User: Which surface does this nanobody cover on its target, a cyclophilin-like domain-containing protein from Bacillota?

Target: MRLQYRLPIQMPRALASLLQESDIVYTARDYGGFEKVGSLGHTLPAEDSRIAAEPGDVMLYQGGQIVIFYGSNTWSYTRLGRIEGYSSAELAALLGTGDMQVRLSLQED

Starting nanobody: QVQLVESGGGLVQAEGSLRLSCLVSGDLFDLINMGWYRQAPGKQREFVARIETSGTTAYADSVRGRFTISKDNSKKTLYLQMGSLQPEDTAVYYCRLYSRPDYWGQGTQVTVSS

Here is the predicted structure of the unmutated complex.
């Protein structure tokens, strides 16, 4: 059984526009013990740069993959957002060691 | 172009020590996470140690307290200091750059005799 968590993030307008039409569900796999990565299933505008990613960062890789960091690394990304309020250890515990499904949705306030 | 060259493997008696080296060519050494993996005959390649660009290290439970991962940025070399070696540590050891795509070395054999 896989658990879904609500982790608020800031996001760019292009992603928000997609989510206004429907939620997006994708599978994220562990990479290297410091990030979860999966295909979004859509292409978003990318303004890639070298970014030293930190725990909680949510990045776009090559316009089509979502990367959620619970550790750190540096690579060419476009920043999508950041999960606030969690330590690296807390994120690692929430994300777990295996594959997970991620649901992206708009939050109403 | 990036190349990874491991060295320092060999035959060692149980309780002995070895230091593995991984020389990294190209521009990625200081920029990305790096690690060591190993593969024993008939087993899957398994994680041994990782060092993040932040300096944070992680170890497999089986080697914690006995192995130390480190870097020498001036020599563009990743190290694995292995102590208190046991026959179960016998494997081919590989260095890895966590890039896209991943780079792996050719491997260096470590054999621990009883």
């Amino acid at each position: 059984m896989r658990l879904q968590y609500r982790l608020p993030i800031q996001m760019p307008r292009a992603l928000a526009s997609l989510l206004q039409e429907s939620d997006i569900v994708y599978t994220a796999r562990d990479y290297g013990g410091f990030e979860k990565v999966g295909s979004l299933g859509h292409t978003l505008p990318a303004e890639d740069s070298r970014i030293a990613a930190e725990p909680g960062d949510v990045m776009l890789y090559q316009g089509g993959q979502i990367v959620i960091f619970y550790g750190s690394n540096t690579w060419s990304y476009t920043r999508l957002g950041r999960i606030e309020g969690y330590s690296s250890a807390e994120l690692a515990a929430l994300l777990g060691t295996g594959d997970m499904q991620v649901r992206l949705s708009l939050q109403e306030d | 172009q990036v190349q990874l060259v491991e060295s320092g493997g060999g035959l060692v008696q149980a309780e002995g020590s070895l230091r593995l080296s991984c020389l990294v060519s190209g521009d990625l050494f200081d920029l990305i996470n790096m690690g060591w993996y190993r593969q024993a005959p008939g087993k899957q390649r398994e994680f041994v140690a990782r060092i993040e660009t932040s300096g944070t290290t992680a170890y497999a439970d089986s080697v914690r307290g006995r192995f130390t991962i480190s870097k020498d940025n001036s020599k563009k070399t990743l190290y694995l200091q292995m102590g208190s070696l046991q026959p179960e540590d016998t494997a081919v050891y590989y260095c890895r750059l966590y890039s896209r795509p991943d780079y792996w070395g050719q491997g260096t054999q470590v054999t621990v005799s009883s």

Expert: It covers a patch of strands and loops rich in aromatic side chains. With each chain numbered sequentially, rather than by an antibody scheme, CDR1 lies against target R50, F34 and S72 through W75. CDR2 meets target G32, G33, F34 and S72, while CDR3 reaches target residues including Y31, E35, Y61 and W75. All structures and binding effects here come from computation, not experiment.

User: The starting nanobody is the first incumbent, the design to beat. Is predicted binding stronger or weaker with I32S+N33T?

Expert: Much weaker, and the design cannot be placed reliably on the target. In CDR1, binder I32 rests on target W75, while N33 touches target F34 and hydrogen-bonds with target S72 and N73. Serine offers less hydrophobic surface and threonine lacks asparagine's amide, so either mutation could be responsible.

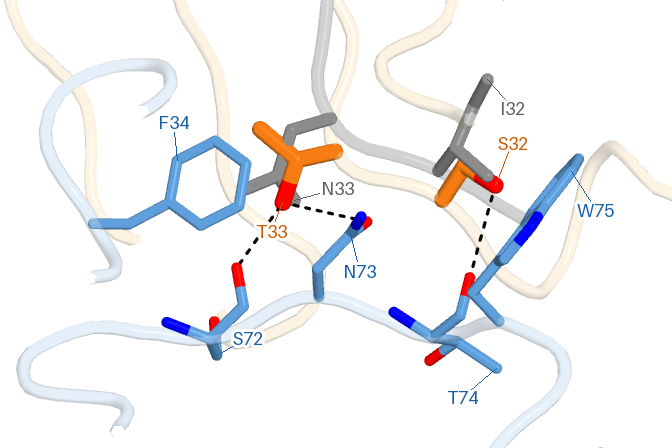
I32S+N33T beside target F34, S72, N73 and W75, with old side chains gray, new ones orange and target residues blue. The close-ups each come from a single predicted structure, whose polar contacts are dashed; only those that persist from model to model count as bonds in the text.

User: Tell me whether Y98H leaves modelled binding better or worse.

Expert: Worse, with an uncertain pose. Binder Y98, in CDR3, lies against target Y31, G32 and F34, and its backbone hydrogen-bonds to target N73. Histidine's smaller, more polar ring probably covers this aromatic patch less well.

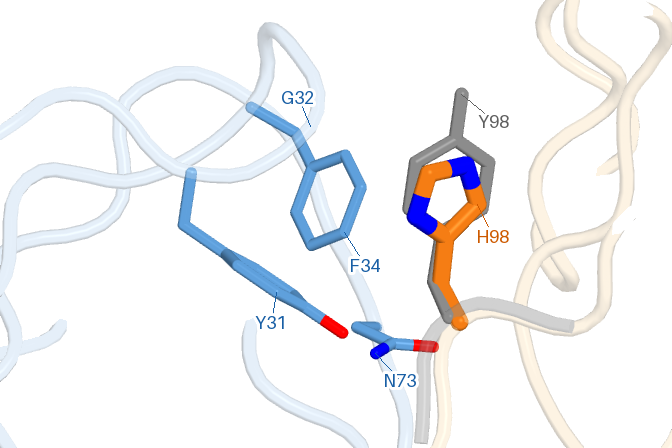
Y98H with target Y31, G32, F34 and N73.

User: Is T53N+R100K predicted to improve on the incumbent?

Expert: Yes, and it becomes the incumbent. In CDR2, binder T53 only grazes target S72 and N73, and asparagine finds no lasting contact. In CDR3, lysine preserves arginine's salt bridge to target E35, hydrogen bond to target Y77 and packing against target Y61 and W75, and adds contact with target Y31. Its positive tip and nonpolar stem suit that site, though the two mutations' effects cannot be separated.

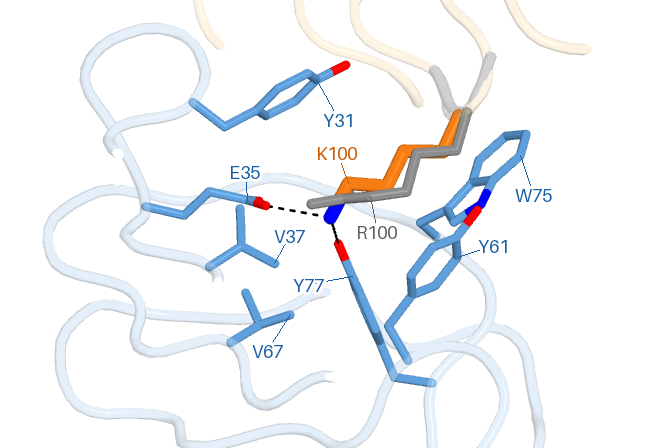
R100K among target Y31, E35, Y61, W75 and Y77.

User: Should E52L bind more strongly or more weakly than this new incumbent?

Expert: More weakly, by prediction. Binder E52, in CDR2, hydrogen-bonds to both the side chain and backbone of target S72. Leucine gives that up and leans on target F34, apparently a poor trade.

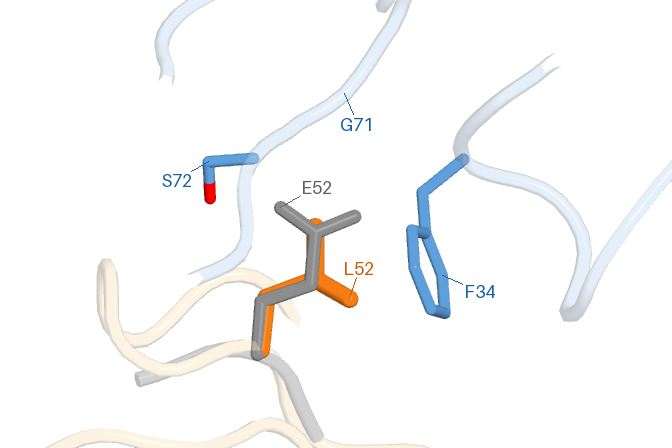
E52L near target F34, G71 and S72.

User: Does E52L+N53T make computed binding better or worse?

Expert: Worse. Binder T53 gains a hydrogen bond to target S72, but L52 again exchanges glutamate's bonds for contact with target F34. Binder R50 also loses touch with target G33, and binder K100 loses its bond to target Y77. Threonine does not rescue the design.

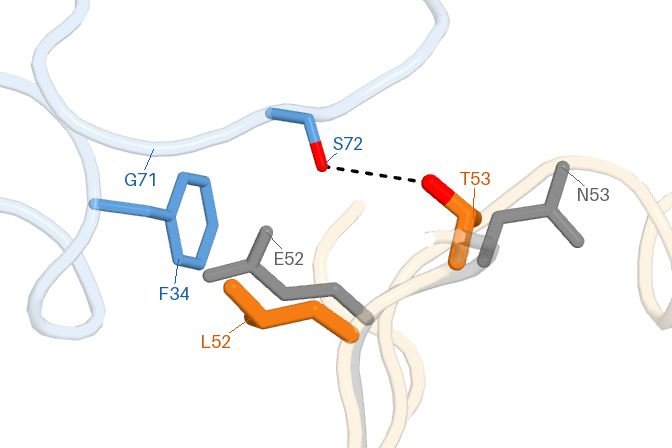
E52L+N53T with target F34, G71 and S72.

User: Would E52L+K100R be a predicted improvement?

Expert: No, a large step backward, without a dependable pose. Glutamate's bonds to target S72 are removed, while arginine keeps the positive charge that faces target E35. The drop exceeds that of E52L alone, so arginine seems to cost something in this setting, though contacts don't show why.

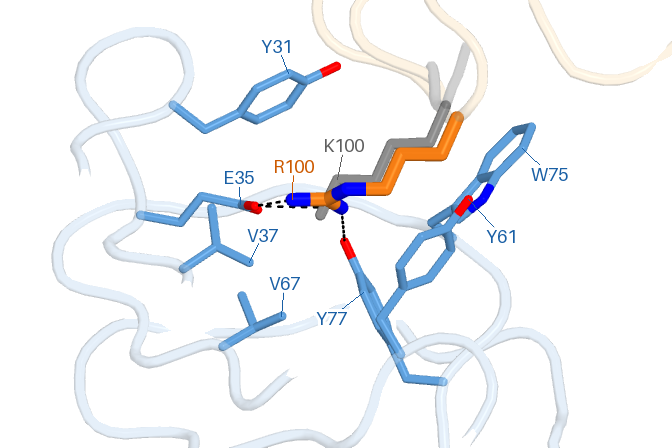
K100R among target Y31, E35, Y61 and W75.

User: Is the modelled binding of R50W+Y98V+K100I stronger or weaker?

Expert: Far weaker, and no convincing complex emerges. Binder R50, in CDR2, lies along target G32, G33 and F34 and hydrogen-bonds to the G32 backbone, an arrangement a bulky tryptophan may not reproduce. Valine removes the ring next to target Y31, and isoleucine cannot pair with target E35. Any of these could contribute.

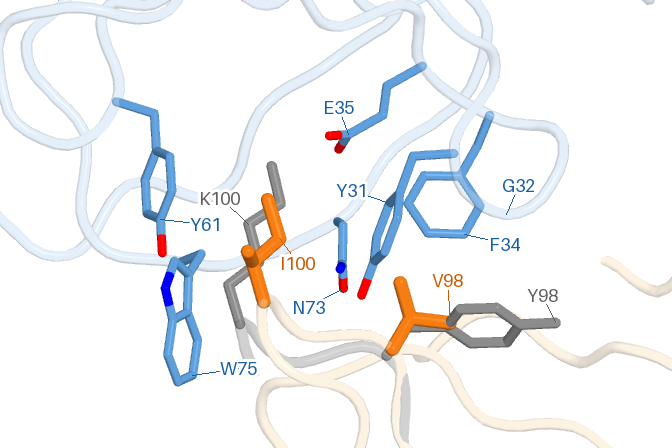
Y98V and K100I laid onto the incumbent's pose, near target Y31, F34, E35 and W75.

User: Is binding expected to be better or worse with E52D+K100P?

Expert: Much worse, with no trustworthy placement. Aspartate keeps the charge of binder E52 but may be too short to reach target S72. Proline removes the salt bridge to target E35 and constrains CDR3. This design alone cannot apportion the loss.

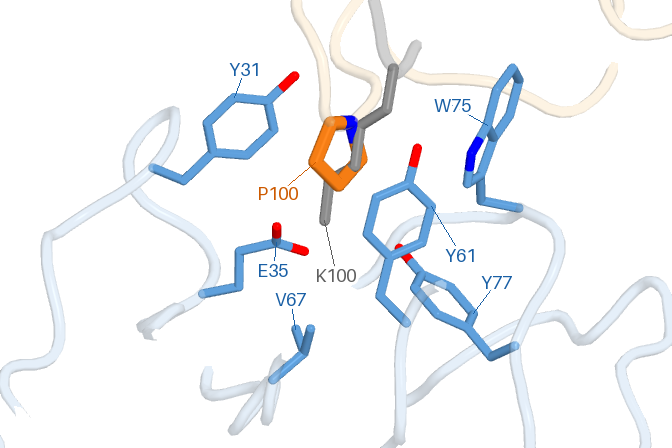
K100P with target Y31, E35, Y61 and W75.

User: Do the predictions make R96Y+Y98L+S99P an improvement?

Expert: No, a major setback, and the pose is unresolved. All these mutations fall in CDR3. Binder R96 only brushes target Y31, but Y98 packs against it, and S99 bonds to it through the backbone while touching target W75. Losing the ring or stiffening the loop could each disturb that fit.

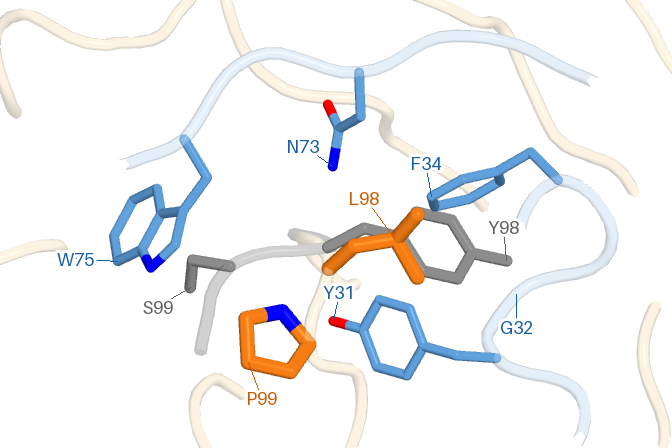
Y98L and S99P laid onto the incumbent's pose, beside target Y31, F34 and W75.

User: Stronger or weaker predicted binding for R50S?

Expert: Weaker. Serine still hydrogen-bonds to the backbone of target G32, but loses arginine's packing along target G32, G33 and F34. Binder E52 gains contact with target F34 and G71, while binder L31 and N33 lose backbone bonds to target T74 and N73, respectively. Arginine's length seems to help seat the whole interface.

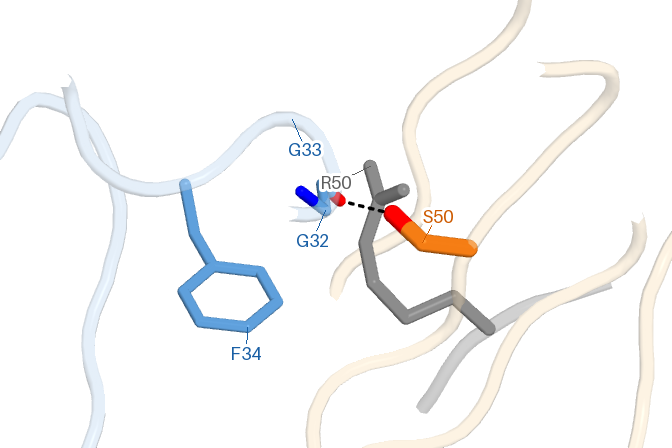
R50S beside target G32, G33 and F34.

User: Tell me whether S99P alone is computed to bind better or worse.

Expert: Far worse, and its position on the target becomes uncertain. Binder S99 sits against target W75 with its backbone bonded to target Y31. Proline lacks a backbone NH and is bulkier and more rigid, so it may not fit there. It is enough by itself to cause a large loss.

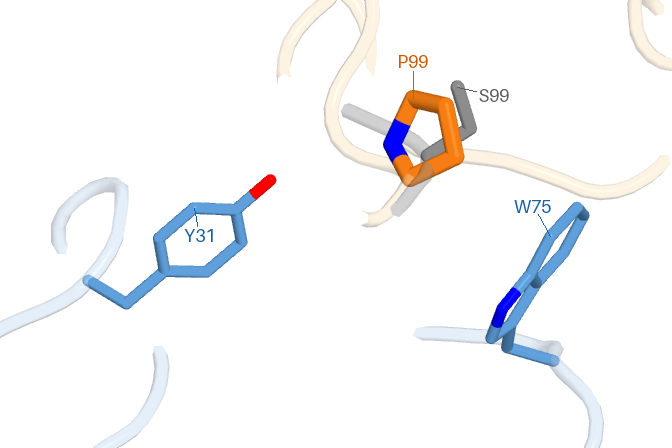
S99P with target Y31 and W75.

User: Is E52Y expected to improve on the incumbent?

Expert: No, a step backward. Like leucine, tyrosine settles against target F34 and forfeits the hydrogen bonds to target S72, despite having a hydroxyl. Binder R50 also loses its packing against target G32. Well-placed polar contacts appear to be worth more here than added bulk.

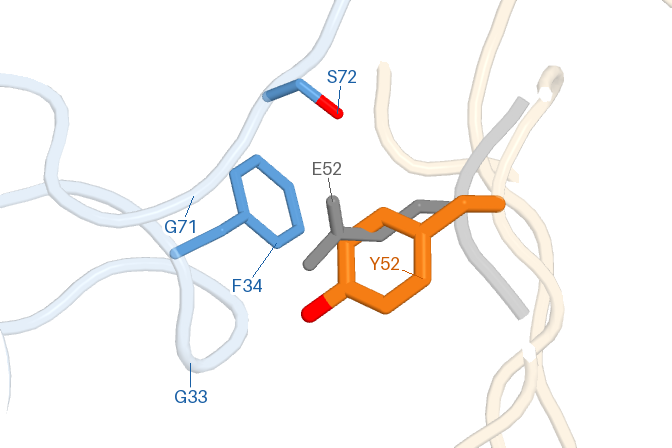
E52Y near target G33, F34, G71 and S72.

User: Does Y98F strengthen or weaken modelled binding?

Expert: Neither; it is about equal, and the incumbent stays. Phenylalanine keeps the packing against target Y31, G32 and F34 and the backbone bond to target N73, although binder K100 loses its bond to target Y77. The six-membered ring seems to matter, while the hydroxyl looks dispensable.

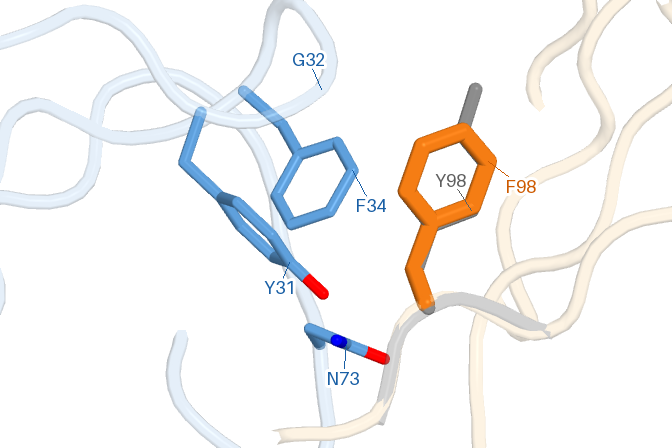
Y98F with target Y31, G32, F34 and N73.

User: Is S99N better or worse for predicted binding?

Expert: Much worse, with no reliable pose. Unlike proline, asparagine retains its backbone NH, so a missing donor cannot explain both results. Both are larger than serine, which suggests there is little room beside target Y31 and W75.

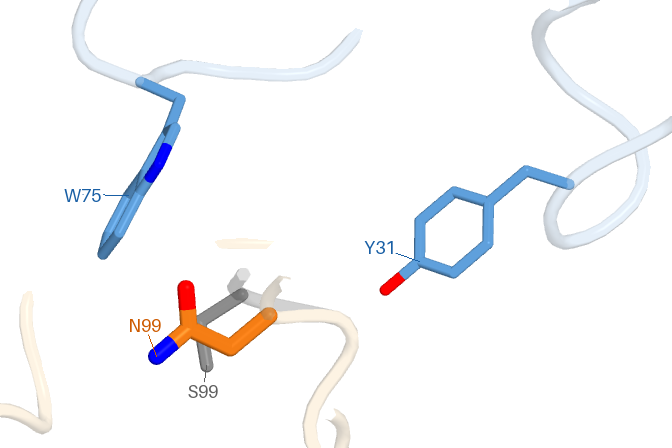
S99N beside target Y31 and W75.

User: Would R50Y+E52P count as a computed improvement?

Expert: No, a steep decline, and the complex cannot be modelled with confidence. Tyrosine replaces the flexible arginine lying along target G32 through F34, and proline removes the carboxylate bonded to target S72. Both CDR2 positions have already proved sensitive, so neither can be singled out.

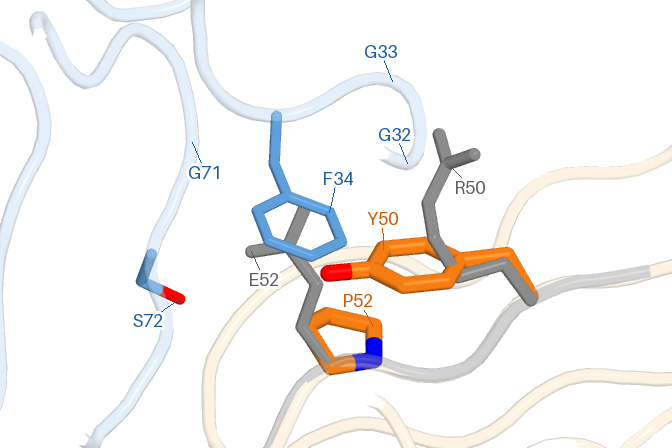
R50Y+E52P laid onto the incumbent's pose, near target G32, F34 and S72.

User: With K100P alone, is expected binding stronger or weaker?

Expert: Weaker. Proline still nestles against target Y31, Y61 and W75, and its backbone gains a hydrogen bond to target Y61. However, the salt bridge to target E35 and the bond to target Y77 disappear, so packing apparently cannot replace the charged tip. The milder loss here suggests that E52D contributes to the large drop with E52D+K100P.

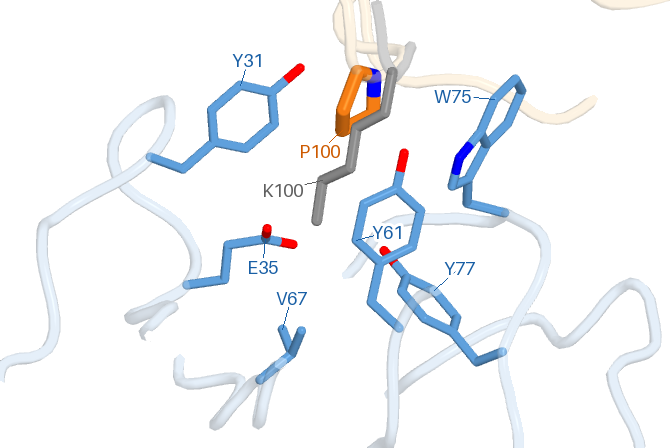
K100P among target Y31, E35, Y61, W75 and Y77.

User: Does L28I+I32G+K100R leave predicted binding better or worse?

Expert: Better, and it takes over as the incumbent. In CDR1, binder I28 packs against target W75, which leucine only skims in the previous incumbent, while glycine gives up most of I32's contact with target T74 and W75. Binder D30 gains a salt bridge to target R50.

Binder R100 keeps the salt bridge to target E35 and the packing against target Y31 and Y61. It leaves target W75 and Y77 for target V37 and Q65, hydrogen-bonding to Q65 and, through its backbone, to Y61. Binder L31 and Y98 lose backbone bonds to target T74 and N73, respectively. The interface seems to resettle, and the gain belongs to the combination.

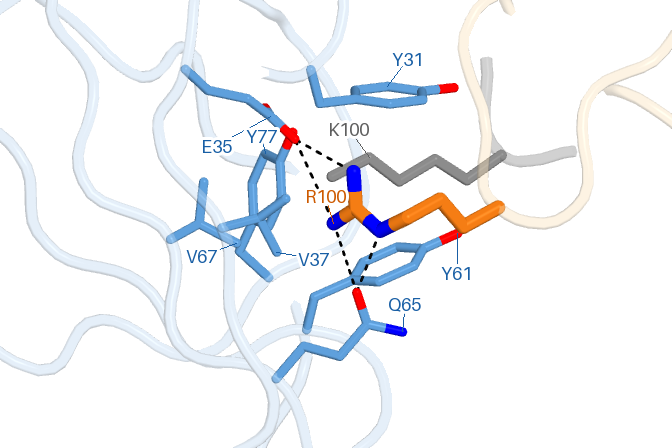
K100R with target Y31, E35, V37, Y61 and Q65.

User: Is N53T a predicted improvement on that?

Expert: Yes, and it becomes the incumbent. Binder N53 now rests against target T74. Threonine keeps that contact and adds hydrogen bonds to the side chain and backbone of target T74, although binder E52 loses some packing against target S72. The short hydroxyl-bearing side chain seems well placed in this setting, whereas it only grazes the target in the starting design.

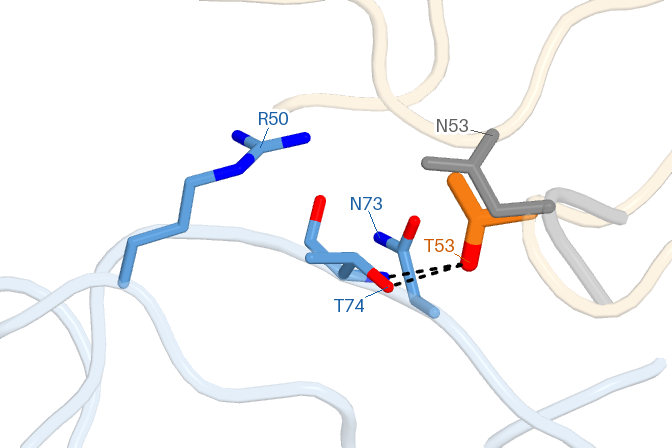
N53T near target R50, N73 and T74.

User: Is computed binding stronger or weaker with Y98V?

Expert: Far weaker, and no credible pose remains. Valine is hydrophobic but short and branched, and probably cannot span target Y31, G32 and F34 as tyrosine and phenylalanine do.

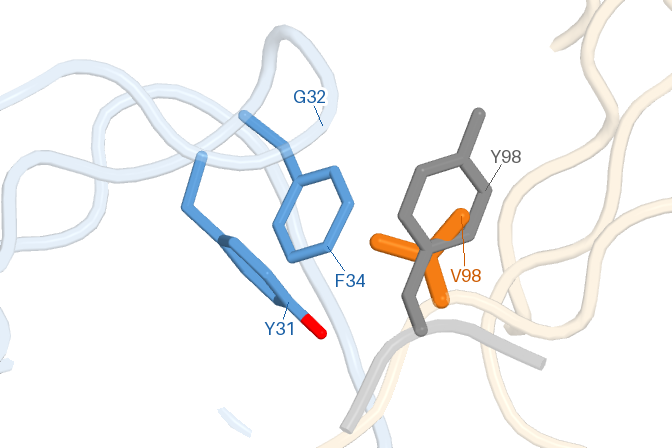
Y98V with target Y31, G32 and F34.

User: Which design comes out best overall?

Expert: The incumbent established by N53T, which has a confidently modelled interface and far better predicted binding than the start. Binder positions 53 and 100 have returned to their original residues, so the net change is just L28I+I32G.

Final nanobody: QVQLVESGGGLVQAEGSLRLSCLVSGDIFDLGNMGWYRQAPGKQREFVARIETSGTTAYADSVRGRFTISKDNSKKTLYLQMGSLQPEDTAVYYCRLYSRPDYWGQGTQVTVSS

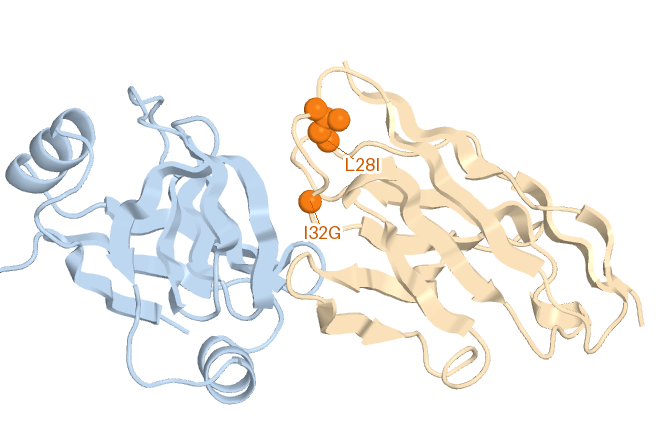
The whole final complex, with the target pale blue, the binder pale orange and side chains that differ from the start as orange spheres.

User: What does this target want from a binder?

Expert: In CDR3, the predictions favor tyrosine or phenylalanine at 98 against target Y31, G32 and F34, and a small serine at 99 beside target Y31 and W75. Position 100 suits a long, positive side chain paired with target E35, with the choice of arginine or lysine depending on the surrounding design.

In CDR2, they favor arginine at 50 along target G32 through F34, glutamate at 52 bonded to target S72 and, with the final CDR1, threonine at 53 bonded to target T74. In CDR1, they favor I28 against target W75 together with G32. Binder D30 pairs with target R50 and binder N33 bonds to target S72 and N73, though neither is tested alone.

They disfavor histidine or valine at 98, proline or asparagine at 99, proline at 100, shortening 50 to serine, and trading the hydrogen bonds at 52 for hydrophobic bulk.